Target, ribosome-associated translation inhibitor RaiA: MKILLKATNFSLTPAISDYIEEKIGGLAKFIPDHDSPAVEARVEVGRTTQHHQKGDVFRAEVNLKIPGQLLRAERETGDLYASIDAVHDEMKRQIISFKEKRISKKVRAARRAEI

Starting nanobody, numbered sequentially along the chain: QVQLVESGGGPVEAGGSLRLSCAASGRTSSIKFMAWFRQAPGKEREFLSVLSWSDGDTSIADSVKGRFTMSRDPAKITVYLQMNGLKPEDTAVYYCAATSSNVVVINGDGDDYYDWGQGTQVTVSS

Co-folded model of the target and the binder:
Amino acid sequence: MKILLKATNFSLTPAISDYIEEKIGGLAKFIPDHDSPAVEARVEVGRTTQHHQKGDVFRAEVNLKIPGQLLRAERETGDLYASIDAVHDEMKRQIISFKEKRISKKVRAARRAEI
Amino acid sequence: QVQLVESGGGPVEAGGSLRLSCAASGRTSSIKFMAWFRQAPGKEREFLSVLSWSDGDTSIADSVKGRFTMSRDPAKITVYLQMNGLKPEDTAVYYCAATSSNVVVINGDGDDYYDWGQGTQVTVSS
């Protein structure tokens, strides 16, 4: 999986970049092997300077390009790593749902061809 | 261990166009991304564009979106930077870079790139 990373209003550290590669790159294991070489993730992380009573808000957004499909998730929390985790979990749900829809279409097509 | 050679720079009038080329040689099978950067005298190196080698998809920096486009010729292992509507503030040395990294930072200073060309000078006169 290839990752294009953009940071807004803070400096990326190797620790943050490594965490993003681990979590977002780890989504590749839910993608069928024949699609995996073409998968690209565009990841944006950003800090909002002030949110009223709660301090800084950290946004994470992932756009996952799979052959024939674009999946997107976005989350904001008071902790950057928590925002990355939340986006990872949502993206995983979307990948699994996409796979289930493809399998169901194949099963229905095979049953119709048997008639 | 990738060698990069930029060409196509030179003087150009404001409003003009140039196309830069960057030919890669050596261990080119390891390339995952190729990118264009520029650096004006006394300024930090600026990201311009990146191309994903596996599918040719590109991303362009907001500062030059609409004026600059990146493309490739996979048979020649070459990337291009088409620069239109050139302005005097585009005057800089333009660098080609390549990396085998799976992660690149779009608005970064190029620390993710392992191989660099020598640069080609672009000078835009008013």
């Amino acid at each position: 999986m290839k990752i294009l990373l953009k940071a807004t209003n803070f400096s990326l550290t190797p620790a943050i970049s490594d965490y993003i590669e681990e979590k977002i790159g780890g989504l590749a294991k839910f993608i069928p092997d024949h699609d995996s070489p073409a998968v690209e993730a565009r990841v944006e992380v950003g800090r909002t300077t002030q949110h009223h009573q709660k301090g800084d808000v950290f946004r994470a957004e992932v756009n996952l390009k799979i052959p024939g499909q674009l999946l997107r998730a976005e989350r904001e929390t008071g902790d950057l790593y928590a925002s990355i985790d939340a986006v990872h979990d949502e993206m995983k749900r979307q990948i699994i749902s996409f796979k289930e829809k493809r399998i169901s279409k194949k099963v229905r097509a095979a049953r119709r061809a048997e008639i | 261990q990738v060698q990069l050679v930029e060409s196509g720079g030179g003087p150009v009038e404001a409003g003009g166009s140039l196309r830069l080329s960057c030919a890669a040689s050596g261990r080119t099978s390891s390339i995952k991304f190729m990118a264009w950067f520029r650096q004006a005298p006394g300024k930090e190196r600026e990201f311009l564009s990146v191309l994903s080698w596996s599918d040719g998809d590109t991303s362009i920096a907001d500062s030059v979106k609409g004026r600059f486009t990146m493309s490739r010729d996979p048979a020649k292992i070459t990337v291009y930077l088409q620069m239109n509507g050139l302005k005097p503030e585009d005057t800089a040395v333009y660098y080609c870079a390549a990396t085998s990294s799976n992660v690149v930072v779009i608005n970064g200073d190029g620390d993710d790139y392992y191989d660099w060309g020598q640069g080609t000078q672009v000078t835009v006169s008013s």

All structures and binding outcomes described here were computed rather than measured.

## Round 1: positions 54 and 102

Ser54→Glu + Asn102→Arg improved predicted binding over the starting nanobody. In CDR2, Ser54 had hydrogen-bonded to target Lys2, whereas Glu54 rested against target Pro37. The neighboring binder residue, Asp55, gained a salt bridge to target Lys2 and escaped the like charge of target Glu40. In CDR3, Arg102 kept the main-chain hydrogen bond to target Ile3, and Asn107 gained contact with target Lys6.

Better charge pairing may have contributed, although neither replacement was tested alone. This variant became the reference, the design on which further replacements were made and judged.

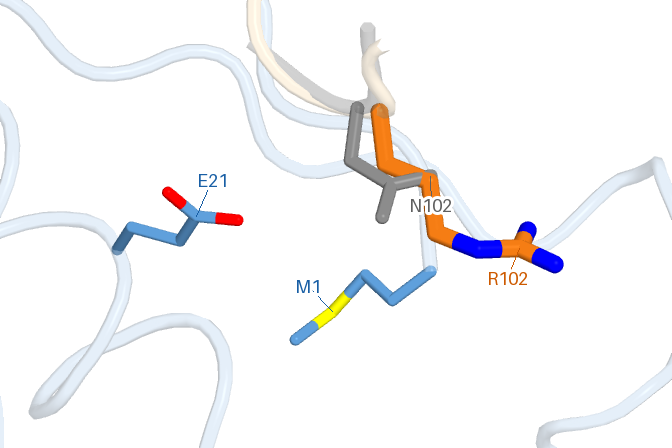
Asn102→Arg near target Met1 and Glu21, with the old side chain in gray, the new one in orange and target residues in blue. Dashes in these pictures mark polar contacts in a single prediction; a bond that most other predictions lack is treated as absent in the text.

## Round 2: positions 59 and 106

Ser59→Met + Ile106→Pro made predicted binding much weaker. In the reference, Ser59 hydrogen-bonded to target Arg42, while Ile106 lay against target Leu4 and Lys6 and formed a main-chain hydrogen bond with target Leu5. The variant could not be placed reliably, so its contacts were unknown. Proline lacks an amide hydrogen and could have disrupted pairing with the target strand, but methionine also removed a bonding hydroxyl. Neither was kept.

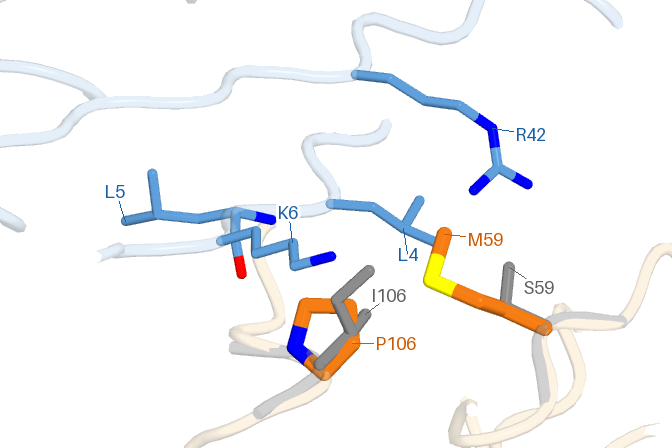
Ser59→Met + Ile106→Pro, overlaid on the reference pose, with target Leu4, Leu5, Lys6 and Arg42.

## Round 3: positions 57 and 105

Asp57→Tyr + Val105→Ala was computed to be strongly unfavorable. Asp57 had formed a salt bridge with target Arg42, despite lying near target Glu40, and Val105 had contacted target Leu5 and Leu12. No dependable model of the new complex emerged. Loss of the charge, loss of hydrophobic bulk or both could have been responsible, and the reference stood.

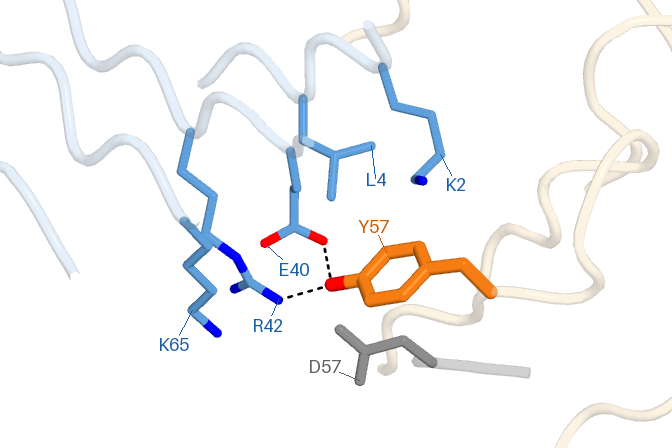
Asp57→Tyr among target Lys2, Leu4, Glu40, Arg42 and Lys65.

## Round 4: positions 55 and 57

With Asp55→Thr + Asp57→Ser, predicted binding was reduced. The aspartates gave up their salt bridges to target Lys2 and Arg42. Thr55 only grazed target Glu40, while Ser57 hydrogen-bonded to it. Binder Ser52 switched its hydrogen bond from target Lys2 to Glu40, and binder Glu54 took over the salt bridge to Lys2. These new bonds and the relief of repulsion at position 57 apparently did not repay the losses, so both aspartates stayed.

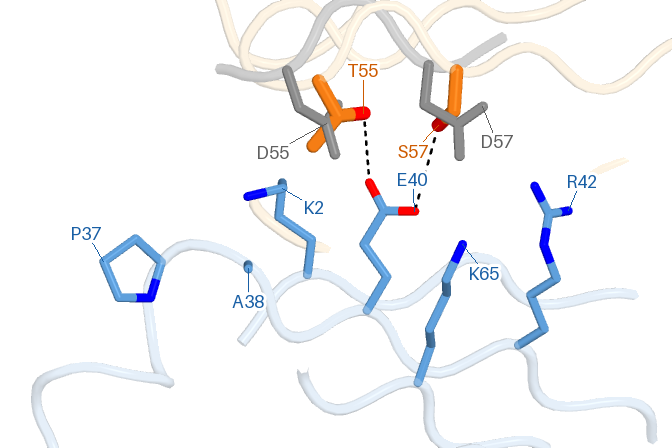
Asp55→Thr + Asp57→Ser with target Lys2, Pro37, Ala38, Glu40, Arg42 and Lys65.

## Round 5: positions 103 and 105

Val103→His + Val105→Trp was predicted to impair binding severely. His103 retained the valine's contacts with target Ile3 and Glu21, reached Leu5 and added a hydrogen bond to Glu21. Trp105 extended beyond target Leu5 and Leu12 to Lys6, Ala7, Ile16, Ser17 and Val45.

These added contacts did not explain the result. One possibility was that compact, β-branched valines suited a segment paired with a target strand better than bulky rings did. The valines were retained.

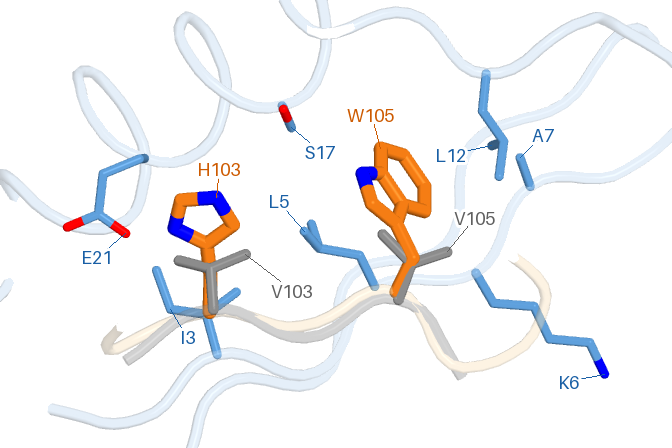
Val103→His + Val105→Trp beside target Ile3, Leu5, Lys6, Ala7, Leu12, Ser17 and Glu21.

## Round 6: positions 33 and 55

After Phe33→Tyr + Asp55→Lys, the modelled interaction became much weaker. Phe33, in CDR1, had rested on target Lys2 and Leu4, and Asp55 had paired with the same lysine. The variant's position on the target was uncertain. Reversing the charge could have turned attraction into repulsion, although the added tyrosine hydroxyl might also have been costly. The pair was discarded.

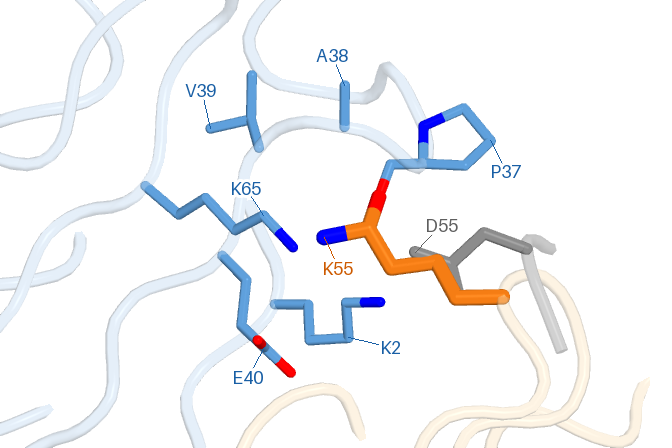
Asp55→Lys near target Lys2, Pro37, Ala38, Val39, Glu40 and Lys65.

## Round 7: positions 50 and 55

Val50→Ile + Asp55→Asn reduced predicted binding. The larger Ile50 settled against target Leu4, which valine had scarcely reached. Asn55 exchanged the salt bridge to target Lys2 for a hydrogen bond to the backbone of target Pro37. As in round 4, binder Glu54 paired with target Lys2 and binder Ser52 bonded to target Glu40. The recurrence suggested that this arrangement was a poor substitute for the Asp55 bridge, though Ile50 may have contributed. The reference was unchanged.

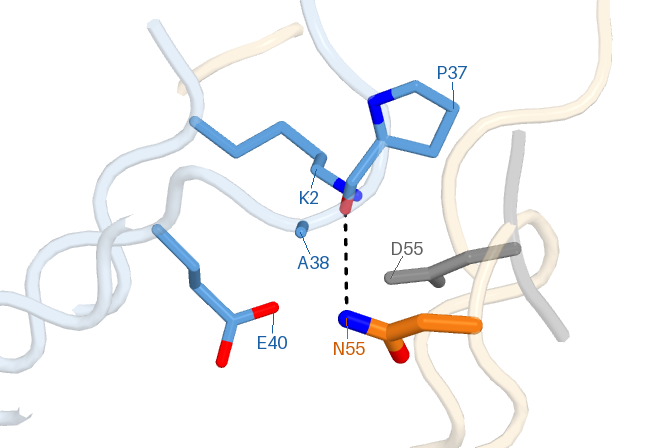
Asp55→Asn with target Lys2, Pro37, Ala38 and Glu40.

## Round 8: position 106

Ile106→Phe alone made predicted binding far weaker. Isoleucine had combined side-chain contacts to target Leu4 and Lys6 with main-chain pairing to Leu5, and the variant had no reliable bound arrangement. Because phenylalanine is also hydrophobic, shape probably mattered here, consistent with the proline variant of round 2. Ile106 was kept.

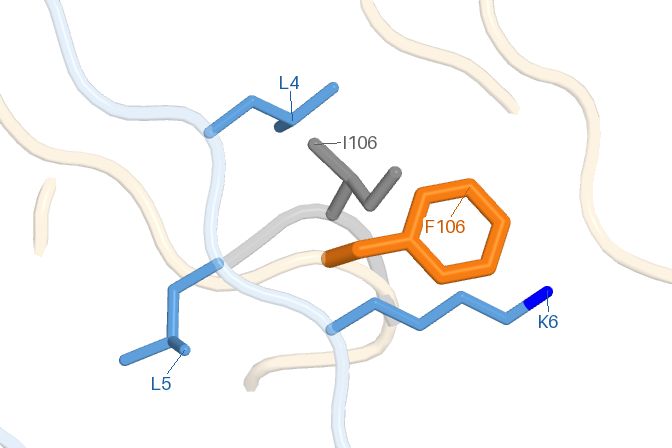
Ile106→Phe alongside target Leu4, Leu5 and Lys6.

## Round 9: position 33

Phe33→Leu made predicted binding stronger. Leu33 still touched target Lys2 but no longer Leu4, and the nanobody shifted on the target. Its framework residue Phe47 now met target Leu4, while its Val50 met target Lys2. Binder Asp57 left the vicinity of target Glu40 and formed a salt bridge to Lys2, which lost its bonds to binder Ser52 and Asp55.

The smaller side chain seemed to allow better seating of the surrounding residues. This variant became the reference.

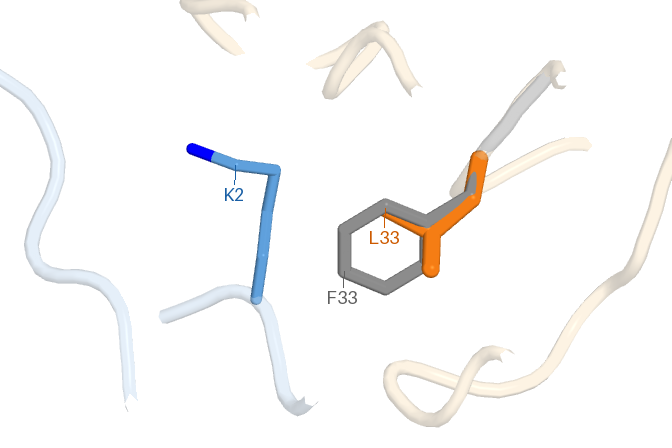
Phe33→Leu beside target Lys2, with the earlier binder superimposed on the new pose.

## Round 10: positions 55 and 102

Asp55→Lys + Arg102→Trp greatly reduced predicted binding. Asp55 had no persistent target contact in the new reference, whereas Arg102 paired with the main chain of target Ile3, lay against target Glu21 and bonded to it through its own backbone. The variant could not be positioned with confidence. Tryptophan may have fitted poorly beside the glutamate, or Lys55 may have been repelled by nearby target Lys2. Neither was carried forward.

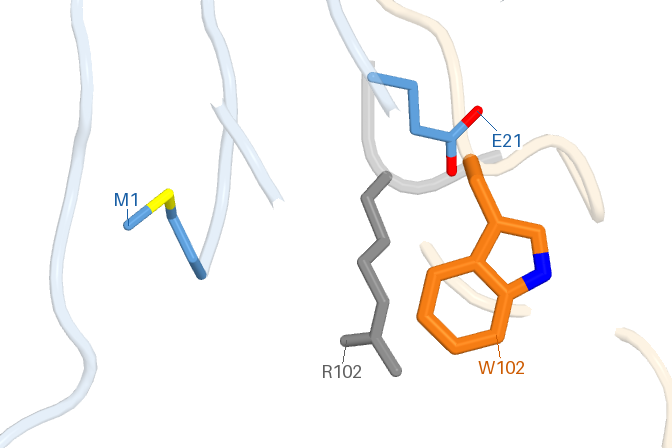
Arg102→Trp, overlaid on the reference pose, with target Met1 and Glu21.

## Round 11: positions 57 and 103

Asp57→Tyr + Val103→Tyr was computed to be highly unfavorable. Asp57 had bridged to target Lys2 and touched Ala38, and Val103 had nestled against target Ile3, Leu5 and Glu21. Without a trustworthy model of the variant, lost charge pairing and crowding at position 103 remained plausible but inseparable explanations. The reference was retained.

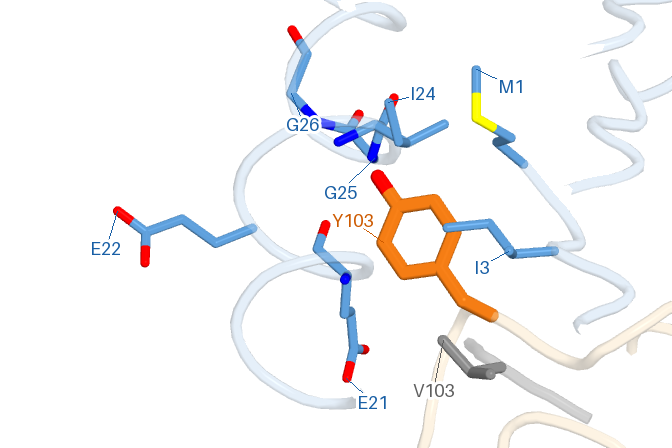
Val103→Tyr, overlaid on the reference pose, near target Met1, Ile3, Glu21, Glu22 and Ile24.

## Round 12: positions 33 and 57

With Leu33→Ile + Asp57→Leu, predicted binding was much weaker. Ile33 preserved the contact with target Lys2. Leu57 still touched target Ala38, but offered Lys2 a backbone hydrogen bond in place of a salt bridge. Binder Phe47, Val50 and Ser101 also lost their respective contacts with target Leu4, Lys2 and Glu21. The missing charge was a likely cause, although altered branching at position 33 could not be excluded. Both replacements were dropped.

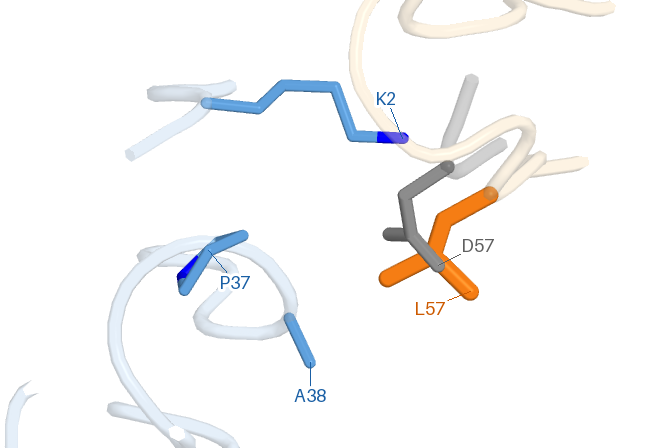
Asp57→Leu with target Lys2, Pro37 and Ala38.

## Round 13: positions 33 and 50

Leu33→Phe + Val50→Ile was predicted to impair binding greatly. Phe33 regained target Leu4, while Ile50 lost the valine's contact with target Lys2 and only brushed Leu4. The nanobody shifted, undoing much of round 9: its Phe47 left target Leu4, and its Asp57 returned toward target Glu40, yielding the Lys2 salt bridge to binder Asp55. This pattern pointed to the restored ring, without clearing Ile50. The reference stood.

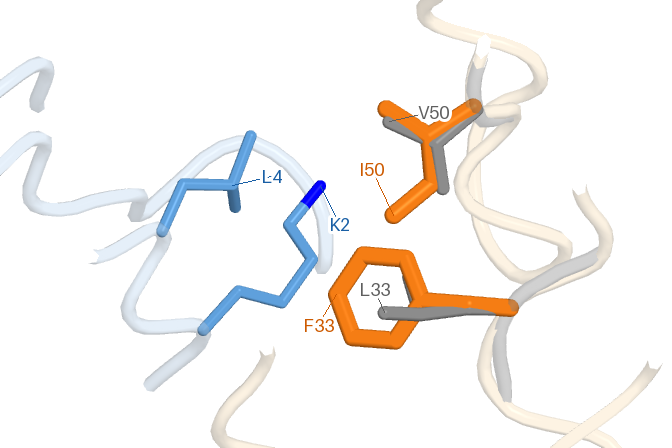
Leu33→Phe + Val50→Ile with target Lys2 and Leu4, the earlier binder superimposed on the new pose.

## Round 14: position 33

Leu33→Tyr made the modelled interaction much weaker. Tyrosine touched target Leu4 as well as Lys2, and the nanobody again moved. Binder Phe47 and Val50 lost their contacts with those residues, and binder Asp57 traded its salt bridge for proximity to target Glu40. New contacts from binder Ser52 to target Lys2 and binder Glu54 to target Pro37 did not compensate. This single replacement supported the inference that a large ring here displaced more useful interactions, and Leu33 stayed.

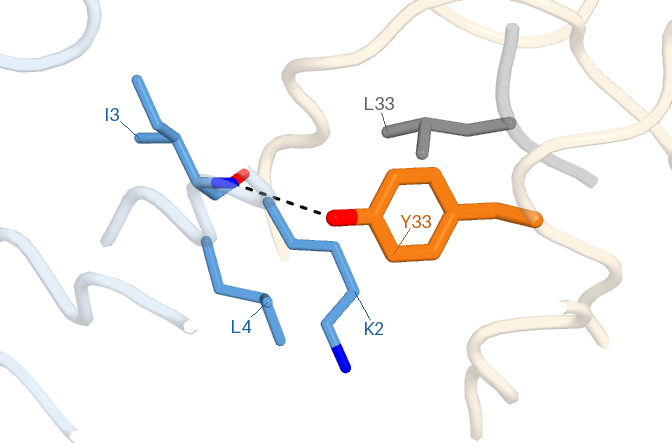
Leu33→Tyr beside target Lys2, Ile3 and Leu4.

## Round 15: positions 109 and 113

Asp109→Ser + Tyr113→Ser, both in CDR3, improved predicted binding. Tyr113 had hydrogen-bonded to the backbone of target Thr13 and rested on target Pro14. Neither Asp109 nor the two serines made lasting target contacts, and binder Leu33 loosened its contact with target Lys2. The contacts therefore did not explain the gain, which might have arisen from loop conformation or overall charge. The variant became the reference.

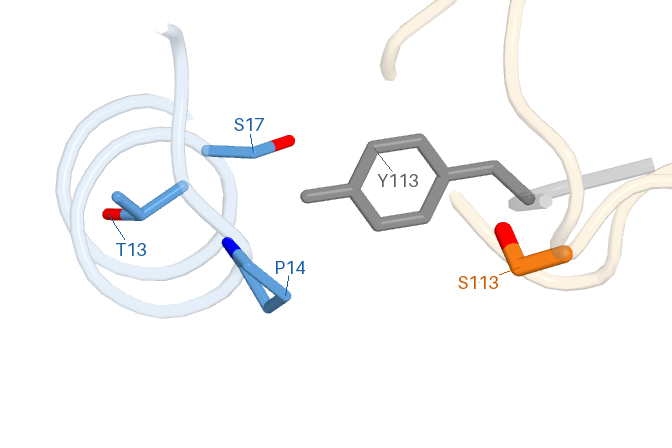
Tyr113→Ser near target Thr13, Pro14 and Ser17.

## Round 16: position 33

Leu33→His was computed to be unfavorable. Both side chains only skimmed target Lys2, so the visible differences lay elsewhere. Binder Val50 and Ser59 lost contact with target Leu4, and binder Ser52 with target Lys2, while binder Asn107 gained packing against target Ala7. The polar ring may have disturbed the seating of CDR2. Leucine was retained.

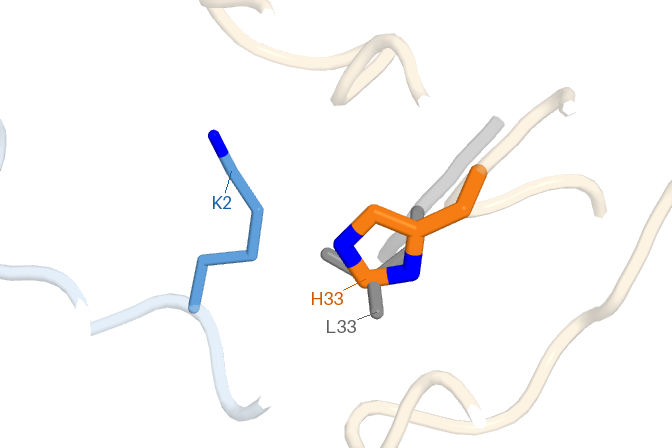
Leu33→His beside target Lys2.

## The resulting design

The best design overall came from round 15: QVQLVESGGGPVEAGGSLRLSCAASGRTSSIKLMAWFRQAPGKEREFLSVLSWEDGDTSIADSVKGRFTMSRDPAKITVYLQMNGLKPEDTAVYYCAATSSRVVVINGSGDDSYDWGQGTQVTVSS

It carried Phe33→Leu + Ser54→Glu + Asn102→Arg + Asp109→Ser + Tyr113→Ser. Its predicted binding was much stronger than that of the starting nanobody, and its interface was modelled with confidence.

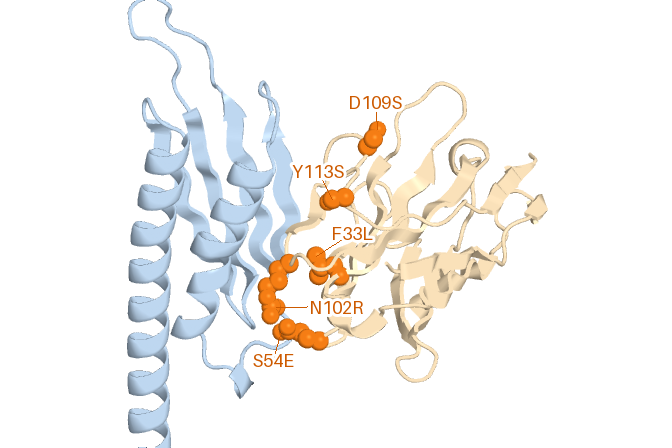
The final complex, with the target in pale blue, the binder in pale orange and side chains differing from the start as orange spheres.

The predictions favored a binder whose CDR3 paired with the target strand at Ile3 and Leu5 through the main chain of Arg102, Val104 and Ile106. Compact, β-branched hydrophobic side chains at binder positions 103 to 106 covered target Ile3, Leu4, Leu5 and Leu12. Polar residues flanked them, with binder Ser101 and Arg102 engaging target Glu21, and binder Asn107 engaging target Lys6 and Ala7.

Around target Lys2, the favored binder supplied a negative charge from Asp57, a hydrogen bond from Ser59, which also bonded to target Glu40, and close packing from the small Val50 and Ser52. Leucine was preferred at binder position 33, apparently because it let these residues settle and Phe47 reach target Leu4. Serines at binder positions 109 and 113 were favored as a pair.

The clearest things to avoid, on the evidence of single replacements, were aromatic rings at binder position 33 and phenylalanine at 106. With less certainty, because the replacements came in pairs, the predictions also disfavored proline at 106, bulky rings at 102, 103 or 105, alanine at 105, isoleucine at 33 or 50, and loss of the aspartate at 55 or 57.